A nanobody against a barstar domain-containing protein

The target was a protein containing a barstar (barnase inhibitor) domain, and the sequence used may represent only that domain. Its binding site was largely helical, with a loop and part of a strand adding to a surface of mixed hydrophobic and charged groups.

Target sequence: MASKQKLHLDGSEFSTLEGFYDHVSLRIIPGAEWGRNLDAFNDILRGGFGTPEEGFILCWDNHEISKRNLGYVETARQLRKRLERCHPSNTASVENYLAEALKNEGPTVFDWLVEIIQRHCPGGNEEADGIELILR

Starting nanobody: QVQLVESGGGLVQAGGSLRLSCAASGFTGSILGMGWYRQAPGKQRELVAAIYVLDSTKYADFVEGRFTISRGNAKNTVYLQMNSLSVEDTAVYYCATTELGEDDRLKTYWGQGTQVTVSS

This is the structural model for those sequences.
């Protein structure tokens, strides 16, 4: 049986969500233009930006560095940015998550990204997209 | 309709154990994490333990190794094993979960709580 293509992220090469997006542009979808947001990242996992439509193996090298760098400080930074632009009906929810992040509690940006990837892996709601995640 | 159902609370003597459980249902998005919070009379609600993606865990300092959070066979179920209970652990314990939805929406849902009472 043919092996799925392996694509690599290196957690030592970025330390913010924006840096993650730059890294995806460089390593996962070289030469493609994309929306550089979480919904667009989700779409990359479906194969729409030059990635294999039958799926691929995503190797996240140095993932423990990513876990730290995309941790509570970066999460608080992202949630503050969101407060500036969110619809008033969402303000209370975002404020709650920000307060948790400032106490080193709650989900982090790393958790957001892993959850998005896992949707397309075995056991996820979109498992037919054929993604496999390897954390090293 | 998102629903969280807690169970397992009750009255226990100091030094005893209880196991809390929580089952979540009705989500349309994906769950980033599940956890337990507690609130004693006159105090603010505080984190006890949480479990996130890849089964990473977080415990409040006051837990001091006495409690263990775990995920059940159904991924939307979480347990809190509480050992070596003391009077200071008396509180209403709430299950909470965080959903990541479309357009980067983050929302927390809370259960109605289960009473834990530790007698001396």
């Amino acid at each position: 049986m043919a092996s799925k293509q392996k694509l690599h992220l290196d957690g030592s090469e970025f330390s913010t969500l924006e840096g993650f997006y730059d890294h995806v542009s460089l390593r996962i979808i070289p030469g493609a233009e994309w929306g550089r947001n979480l919904d667009a990242f989700n779409d990359i996992l479906r194969g729409g930006f030059g990635t294999p439509e039958e799926g691929f193996i995503l190797c996240w090298d140095n993932h423990e560095i990513s876990k730290r760098n995309l941790g509570y400080v970066e999460t608080a930074r992202q949630l503050r940015k969101r407060l500036e632009r969110c619809h008033p009906s969402n303000t209370a929810s975002v404020e709650n998550y920000l307060a948790e992040a400032l106490k080193n509690e709650g989900p982090t940006v790393f958790d957001w990204l892993v959850e998005i990837i896992q949707r397309h892996c075995p056991g996820g709601n979109e498992e037919a997209d054929g993604i496999e995640l390897i954390l090293r | 309709q998102v629903q969280l159902v807690e169970s397992g609370g009750g009255l226990v003597q100091a030094g005893g154990s209880l196991r809390l459980s929580c089952a979540a249902s009705g989500f349309t998005g994906s769950i980033l994490g599940m956890g337990w919070y507690r609130q004693a009379p006159g105090k603010q609600r505080e984190l006890v333990a949480a479990i996130y993606v890849l089964d990473s865990t977080k415990y409040a300092d006051f837990v001091e190794g006495r409690f263990t959070i775990s995920r059940g066979n159904a991924k939307n179920t979480v347990y809190l094993q509480m050992n070596s209970l003391s009077v200071e652990d008396t509180a209403v314990y709430y299950c909470a979960t965080t959903e990541l939805g479309e357009d980067d929406r983050l929302k927390t849902y809370w259960g109605q709580g289960t009473q834990v009472t530790v007698s001396s």

Residues were numbered sequentially along each chain, not by an antibody scheme. All structures and changes in binding were computed, and none was checked by measurement.

At the start, the binder's CDR1 set Leu32 against target Pro107, Trp112 and Glu115. In CDR2, Tyr52 lay on target Gly106 and Pro107, while Val53 and Leu54 met the surface around target Val114. CDR3 reached across target Leu38, Arg82, Tyr97 and Ile116. Each design was made from, and compared with, the best so far, called the incumbent.

1. Valine in place of Asp104 and threonine in place of Arg105, both in CDR3, were together predicted to benefit binding. The aspartate had formed a salt bridge with target Arg82, but had also sat near the like charge of target Asp39. Valine gave up the bridge and rested against target Leu38, Asp39 and Ile116. Binder Arg105 had only grazed the target, and threonine made no lasting contact. Trading charge repulsion for hydrophobic contact was a plausible source of the gain, although neither replacement was tested alone. This design became the incumbent.

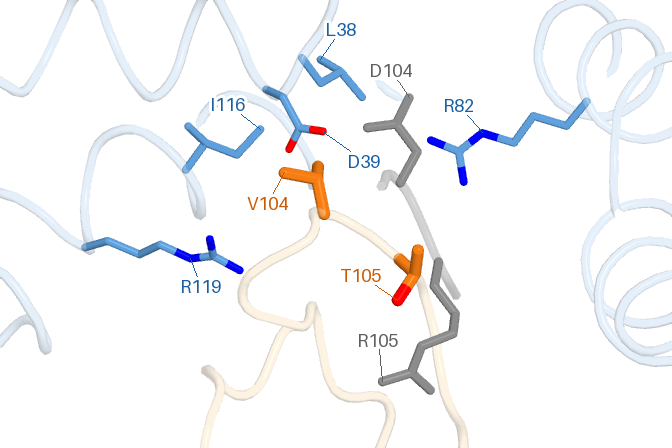
Valine in place of Asp104 and threonine in place of Arg105 near target Leu38, Asp39, Arg82 and Ile116, with old side chains gray, new ones orange and target residues blue. Dashes in these pictures mark polar contacts in a single prediction; the text counts only contacts that most of the models share.

2. With leucine in place of Gly101 and glutamine in place of Lys107, predicted binding was essentially unaffected. These CDR3 positions formed backbone hydrogen bonds to target Arg119 and Tyr97, respectively, both before and after. Such bonds need no particular side chain, which probably explained the tolerance. The incumbent was retained.

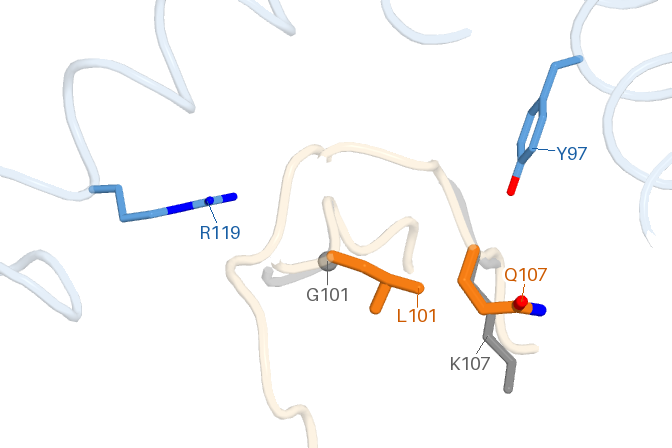
Leucine in place of Gly101 and glutamine in place of Lys107, with target Tyr97 and Arg119.

3. For glutamine in place of Lys107 alone, computed binding moved in neither direction. The backbone bond to target Tyr97 persisted, and binder Leu106 added its own to the same residue. The lysine's positive charge thus appeared dispensable, but removing it offered no advantage, and the incumbent stood.

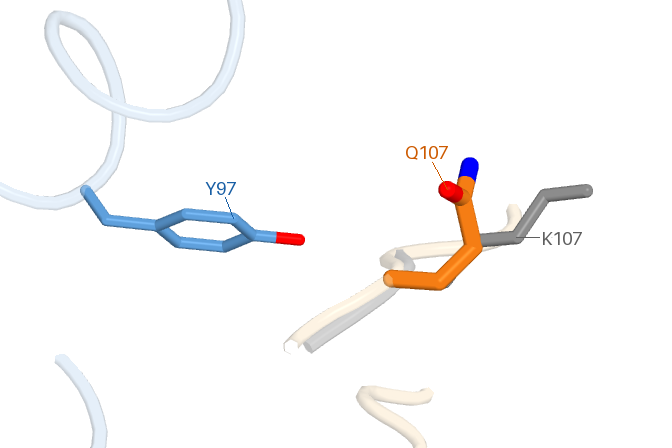
Glutamine in place of Lys107, with target Tyr97.

4. Applied to CDR2, histidine in place of Leu54 was predicted to be highly detrimental to binding. Leucine had nestled against target Phe110, Val114 and Leu135. Histidine left this patch for target Asp111, and CDR1 lost hydrogen bonds to target Glu115 and Asn125. A flat, polar ring was presumably a poor match for so hydrophobic a surface. Leucine was kept.

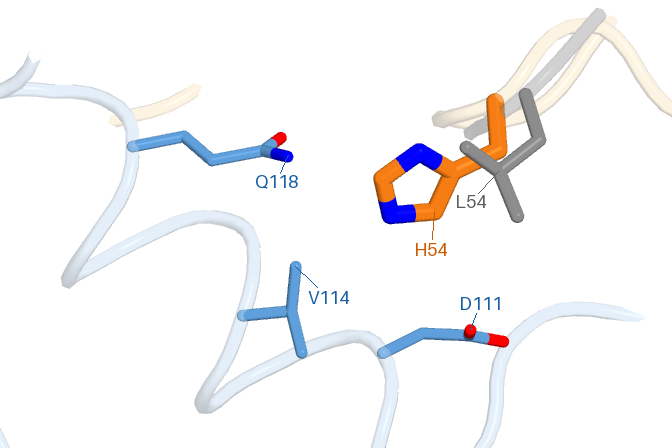
Histidine in place of Leu54, with target Asp111, Val114 and Gln118 and the incumbent superimposed.

5. With phenylalanine in place of Lys107, modelled binding stayed about level. This CDR3 position lost its backbone bond and now only brushed target Tyr97. Elsewhere, hydrogen bonds to target Arg119 disappeared, while binder Asp103 gained a backbone bond to target Asp39 and binder Val104 reached target Trp112. The gains and losses may have cancelled, and the replacement was not carried forward.

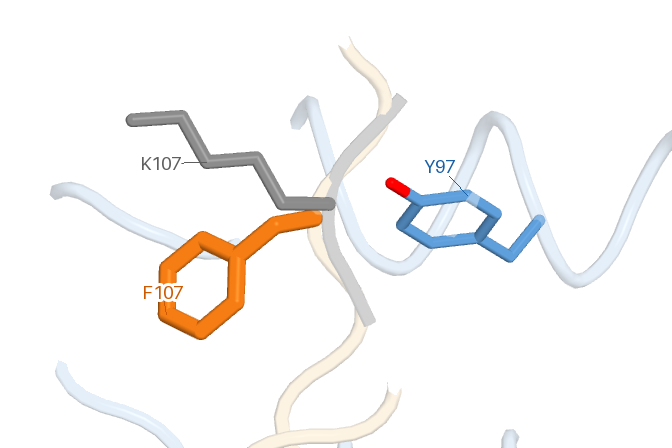
Phenylalanine in place of Lys107, with target Tyr97.

6. For arginine in place of Thr98, at the base of CDR3, the predicted direction of binding was upward. Threonine had scarcely reached target Tyr97, whereas arginine lay against it and formed a salt bridge with target Glu100. A long side chain with a positive tip seemed well suited to an aromatic ring beside an acid. Framework Lys75 of the binder also paired with target Glu115, and CDR3 gained backbone bonds to target Arg82 and Ser93. This design became the incumbent.

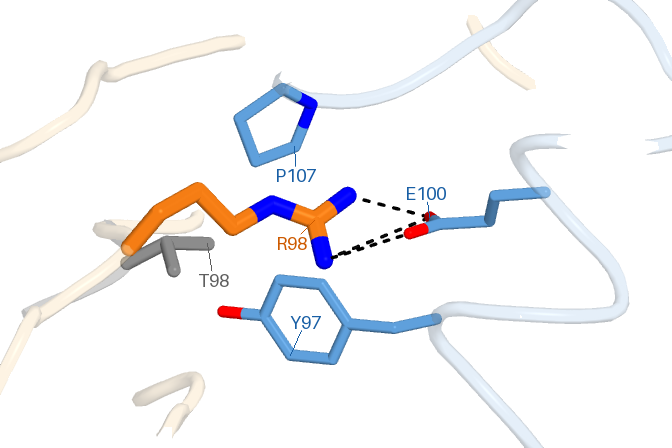
Arginine in place of Thr98, with target Tyr97, Glu100 and Pro107.

7. Leucine in place of Val104 was predicted to be neutral for binding. It preserved valine's contacts with target Leu38 and Ile116 and the backbone bond to target Arg82, and it also touched target Asp39. The salt bridge from binder Lys75 was lost. This part of CDR3 apparently accommodated either aliphatic side chain, and valine stayed.

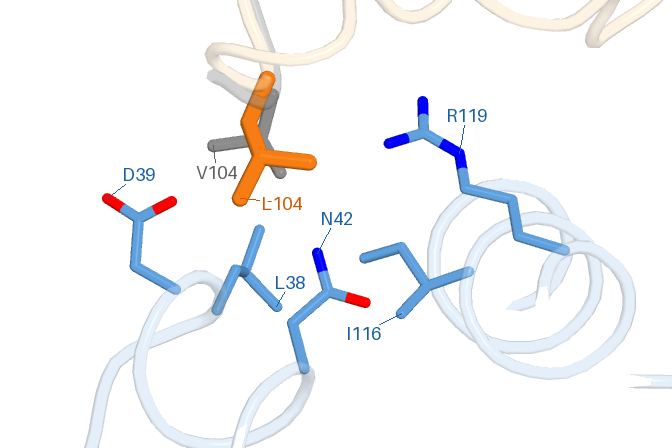
Leucine in place of Val104, with target Leu38, Asp39, Asn42 and Ile116.

8. With isoleucine in place of Leu100 and tryptophan in place of Thr108, both in CDR3, computed binding suffered greatly. Leucine had lain against target Glu115, Ile116 and Arg119, and threonine had hydrogen-bonded to target Tyr97. The nanobody now docked differently, with isoleucine on target Val114 and tryptophan on target Gly123. Altered branching, added bulk or both could have disrupted the original fit. Neither replacement was kept.

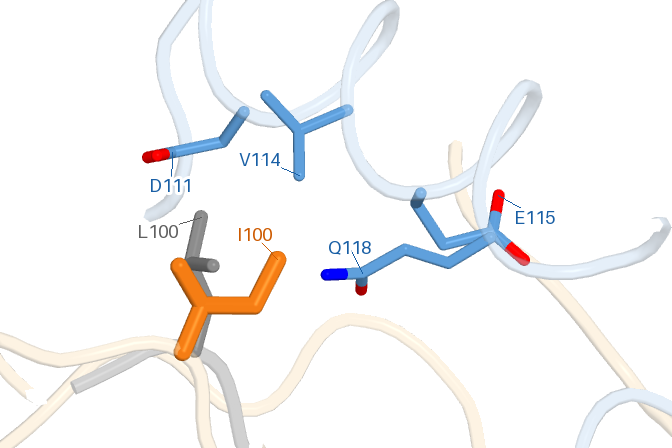
Isoleucine in place of Leu100, with target Asp111, Val114, Glu115 and Gln118 and the incumbent superimposed.

9. Tyrosine in place of Gly29 in CDR1, with leucine in place of Val53 in CDR2, sent predicted binding sharply downward. Glycine's backbone bond to target Asn125 gave way to a tyrosine contact with target Arg119. Leucine retained valine's partners, target Asp111 and Val114, and added Glu115. The binder shifted, however, so that its Ser30 lost hydrogen bonds and its Tyr52 left target Pro107. Crowding was a likely cause, but could not be assigned to either replacement. The incumbent remained.

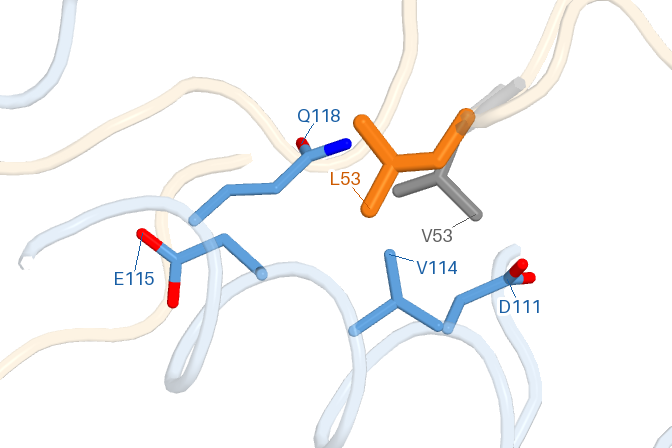
Leucine in place of Val53, with target Asp111, Val114, Glu115 and Gln118.

10. Glycine in place of Arg98 was predicted to be strongly detrimental to binding. The salt bridge to target Glu100 vanished, along with nearly all of this position's contact with target Tyr97, and binder Lys75 lost its bridge too. The result supported a role for the arginine side chain, though glycine may also have loosened the base of CDR3. Arginine was retained.

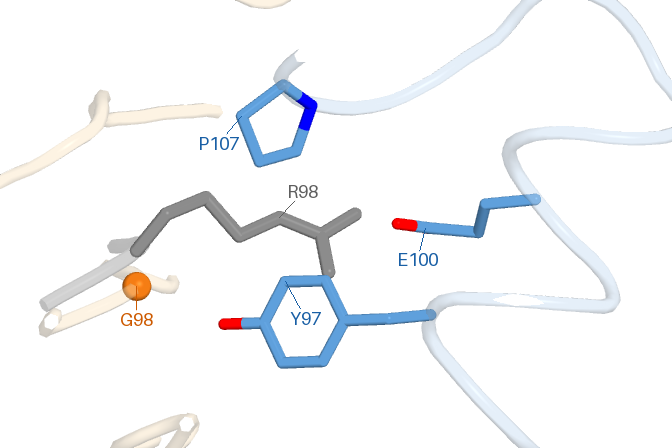
Glycine in place of Arg98, with target Tyr97, Glu100 and Pro107.

11. With glutamine in place of Gly101 and tyrosine in place of Leu106, modelled binding suffered severely. The CDR3 leucine had fitted among target Arg82, Tyr97 and Trp112. The binder took up another orientation, in which tyrosine met target Gln118 and glutamine had no stable partner. Since position 101 had accepted leucine earlier, the larger, more polar tyrosine was the likelier cause, but it was not tested separately. The incumbent stood.

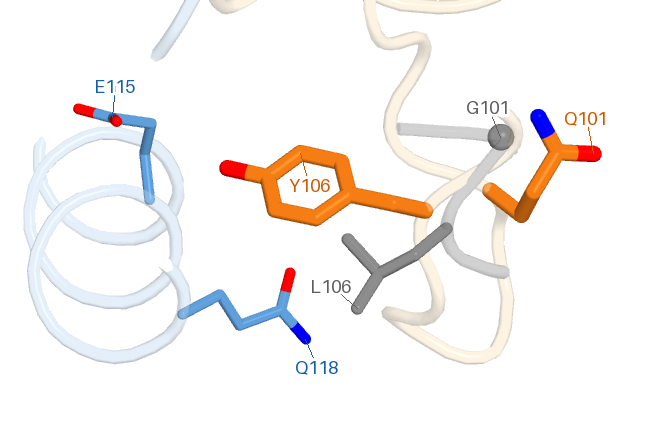
Tyrosine in place of Leu106 and glutamine in place of Gly101, with target Glu115 and Gln118 and the incumbent superimposed.

12. For isoleucine in place of Tyr52 and glutamate in place of Leu106, expected binding fell steeply. No reliable arrangement of the complex emerged, so there were no new contacts to interpret. The pair removed the CDR2 ring that had covered target Gly106 and Pro107, and introduced a charge where CDR3 had met target Tyr97 and Trp112. Either might have been damaging, and neither was carried forward.

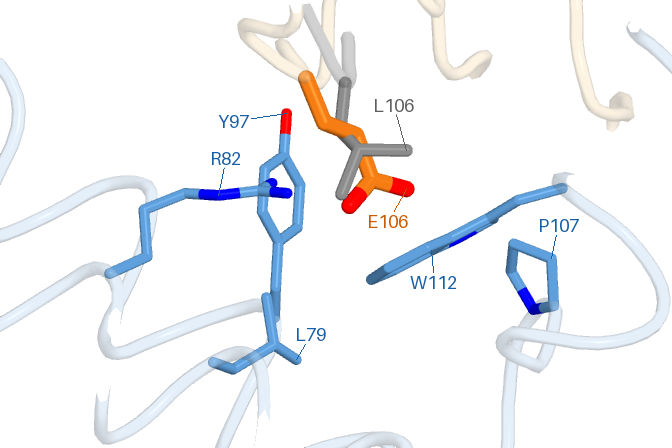
Glutamate in place of Leu106, with target Leu79, Arg82, Tyr97 and Trp112.

13. Applied to CDR1, valine in place of Leu32 was predicted to be detrimental to binding. Valine still touched target Pro107, Asp111 and Glu115 but no longer reached Trp112, and CDR3 lost its backbone bonds to target Arg82 and Ser93. Hydrophobic character alone seemed insufficient here without leucine's length. Leucine stayed.

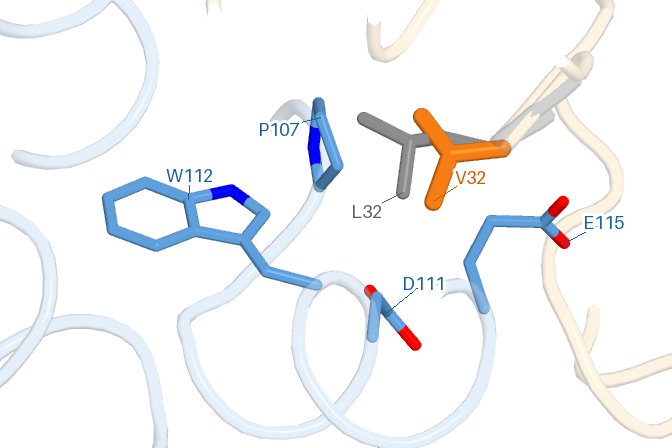
Valine in place of Leu32, with target Pro107, Asp111, Trp112 and Glu115.

14. With valine in place of Ile31, computed binding was little changed. Both side chains made only glancing contact with target Glu115, so shortening this CDR1 residue probably sacrificed little. Hydrogen bonds from binder Gly29 to target Asn125 and from binder Ser30 to target Arg119 lapsed without evident cost, as did the binder's Lys75 salt bridge. The incumbent was kept.

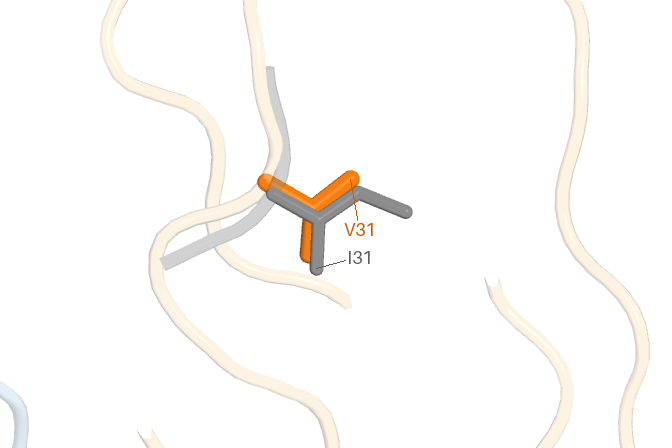
Valine in place of Ile31, with no target residue near enough to be drawn.

15. For tyrosine in place of Leu100, the predicted direction of binding was steeply downward. Leucine's contacts with target Glu115, Ile116 and Arg119 were lost, and the nanobody bound in a different arrangement, with tyrosine against target Gln118. The space that had held this CDR3 leucine was probably ill shaped for a large, rigid ring. The incumbent remained.

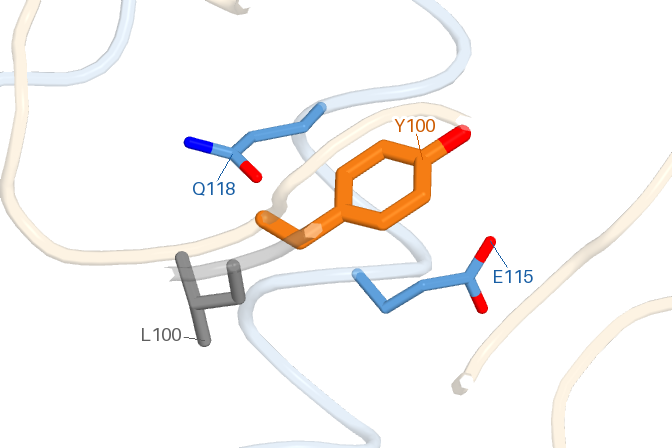
Tyrosine in place of Leu100, with target Glu115 and Gln118 and the incumbent superimposed.

16. Asparagine in place of Tyr52 was predicted to be very harmful to binding. The CDR2 tyrosine had covered target Gly106 and Pro107 while hydrogen-bonding to the backbone of that glycine. With asparagine, the binder could not be placed with confidence. The small amide presumably lacked the reach and surface to do the same work, and tyrosine was retained.

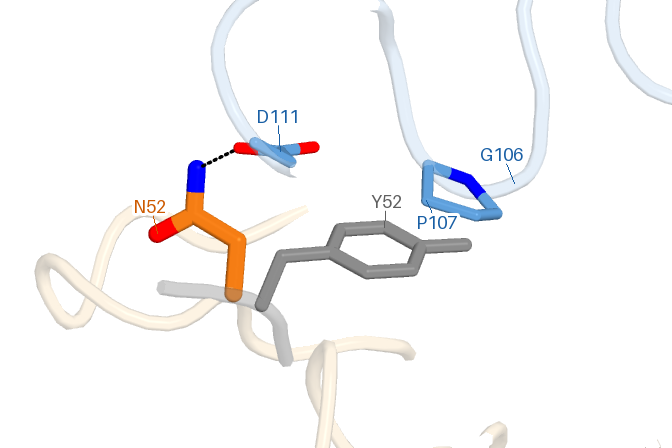
Asparagine in place of Tyr52, with target Gly106, Pro107 and Asp111.

The best overall was design 6, which carried arginine in place of Thr98, valine in place of Asp104 and threonine in place of Arg105. It was predicted to bind far better than the starting nanobody, and its interface was modelled with confidence.

Final sequence: QVQLVESGGGLVQAGGSLRLSCAASGFTGSILGMGWYRQAPGKQRELVAAIYVLDSTKYADFVEGRFTISRGNAKNTVYLQMNSLSVEDTAVYYCATRELGEDVTLKTYWGQGTQVTVSS

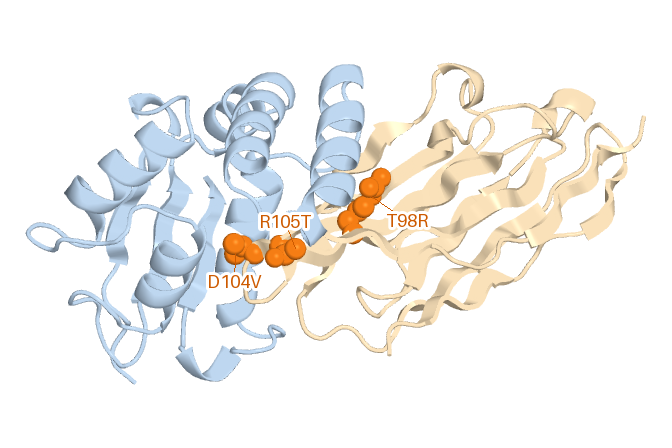
The whole final complex, with the target pale blue, the binder pale orange and the side chains that differ from the start as orange spheres.

In CDR3, the predictions favored a long, positive side chain at binder position 98, facing target Tyr97 and Glu100. At binder position 104, near target Leu38 and Asp39, they accepted valine or leucine, each tested only alongside Thr105. They favored keeping the binder's leucines: Leu32 against target Trp112, Leu54 on the patch of target Phe110, Val114 and Leu135, Leu100 beside target Ile116 and, on the evidence of paired replacements only, Leu106 among target Arg82, Tyr97 and Trp112. They also favored binder Tyr52, which supplied both a ring and a hydrogen bond at the target's loop.

Binder positions 31, 101 and 107 tolerated some variation without predicted gain. The changes to avoid were shortening residue 32, 52 or 98, putting a polar ring at 54 or 100 and, less certainly, placing bulk or charge at 106 or enlarging 29 and 53 together.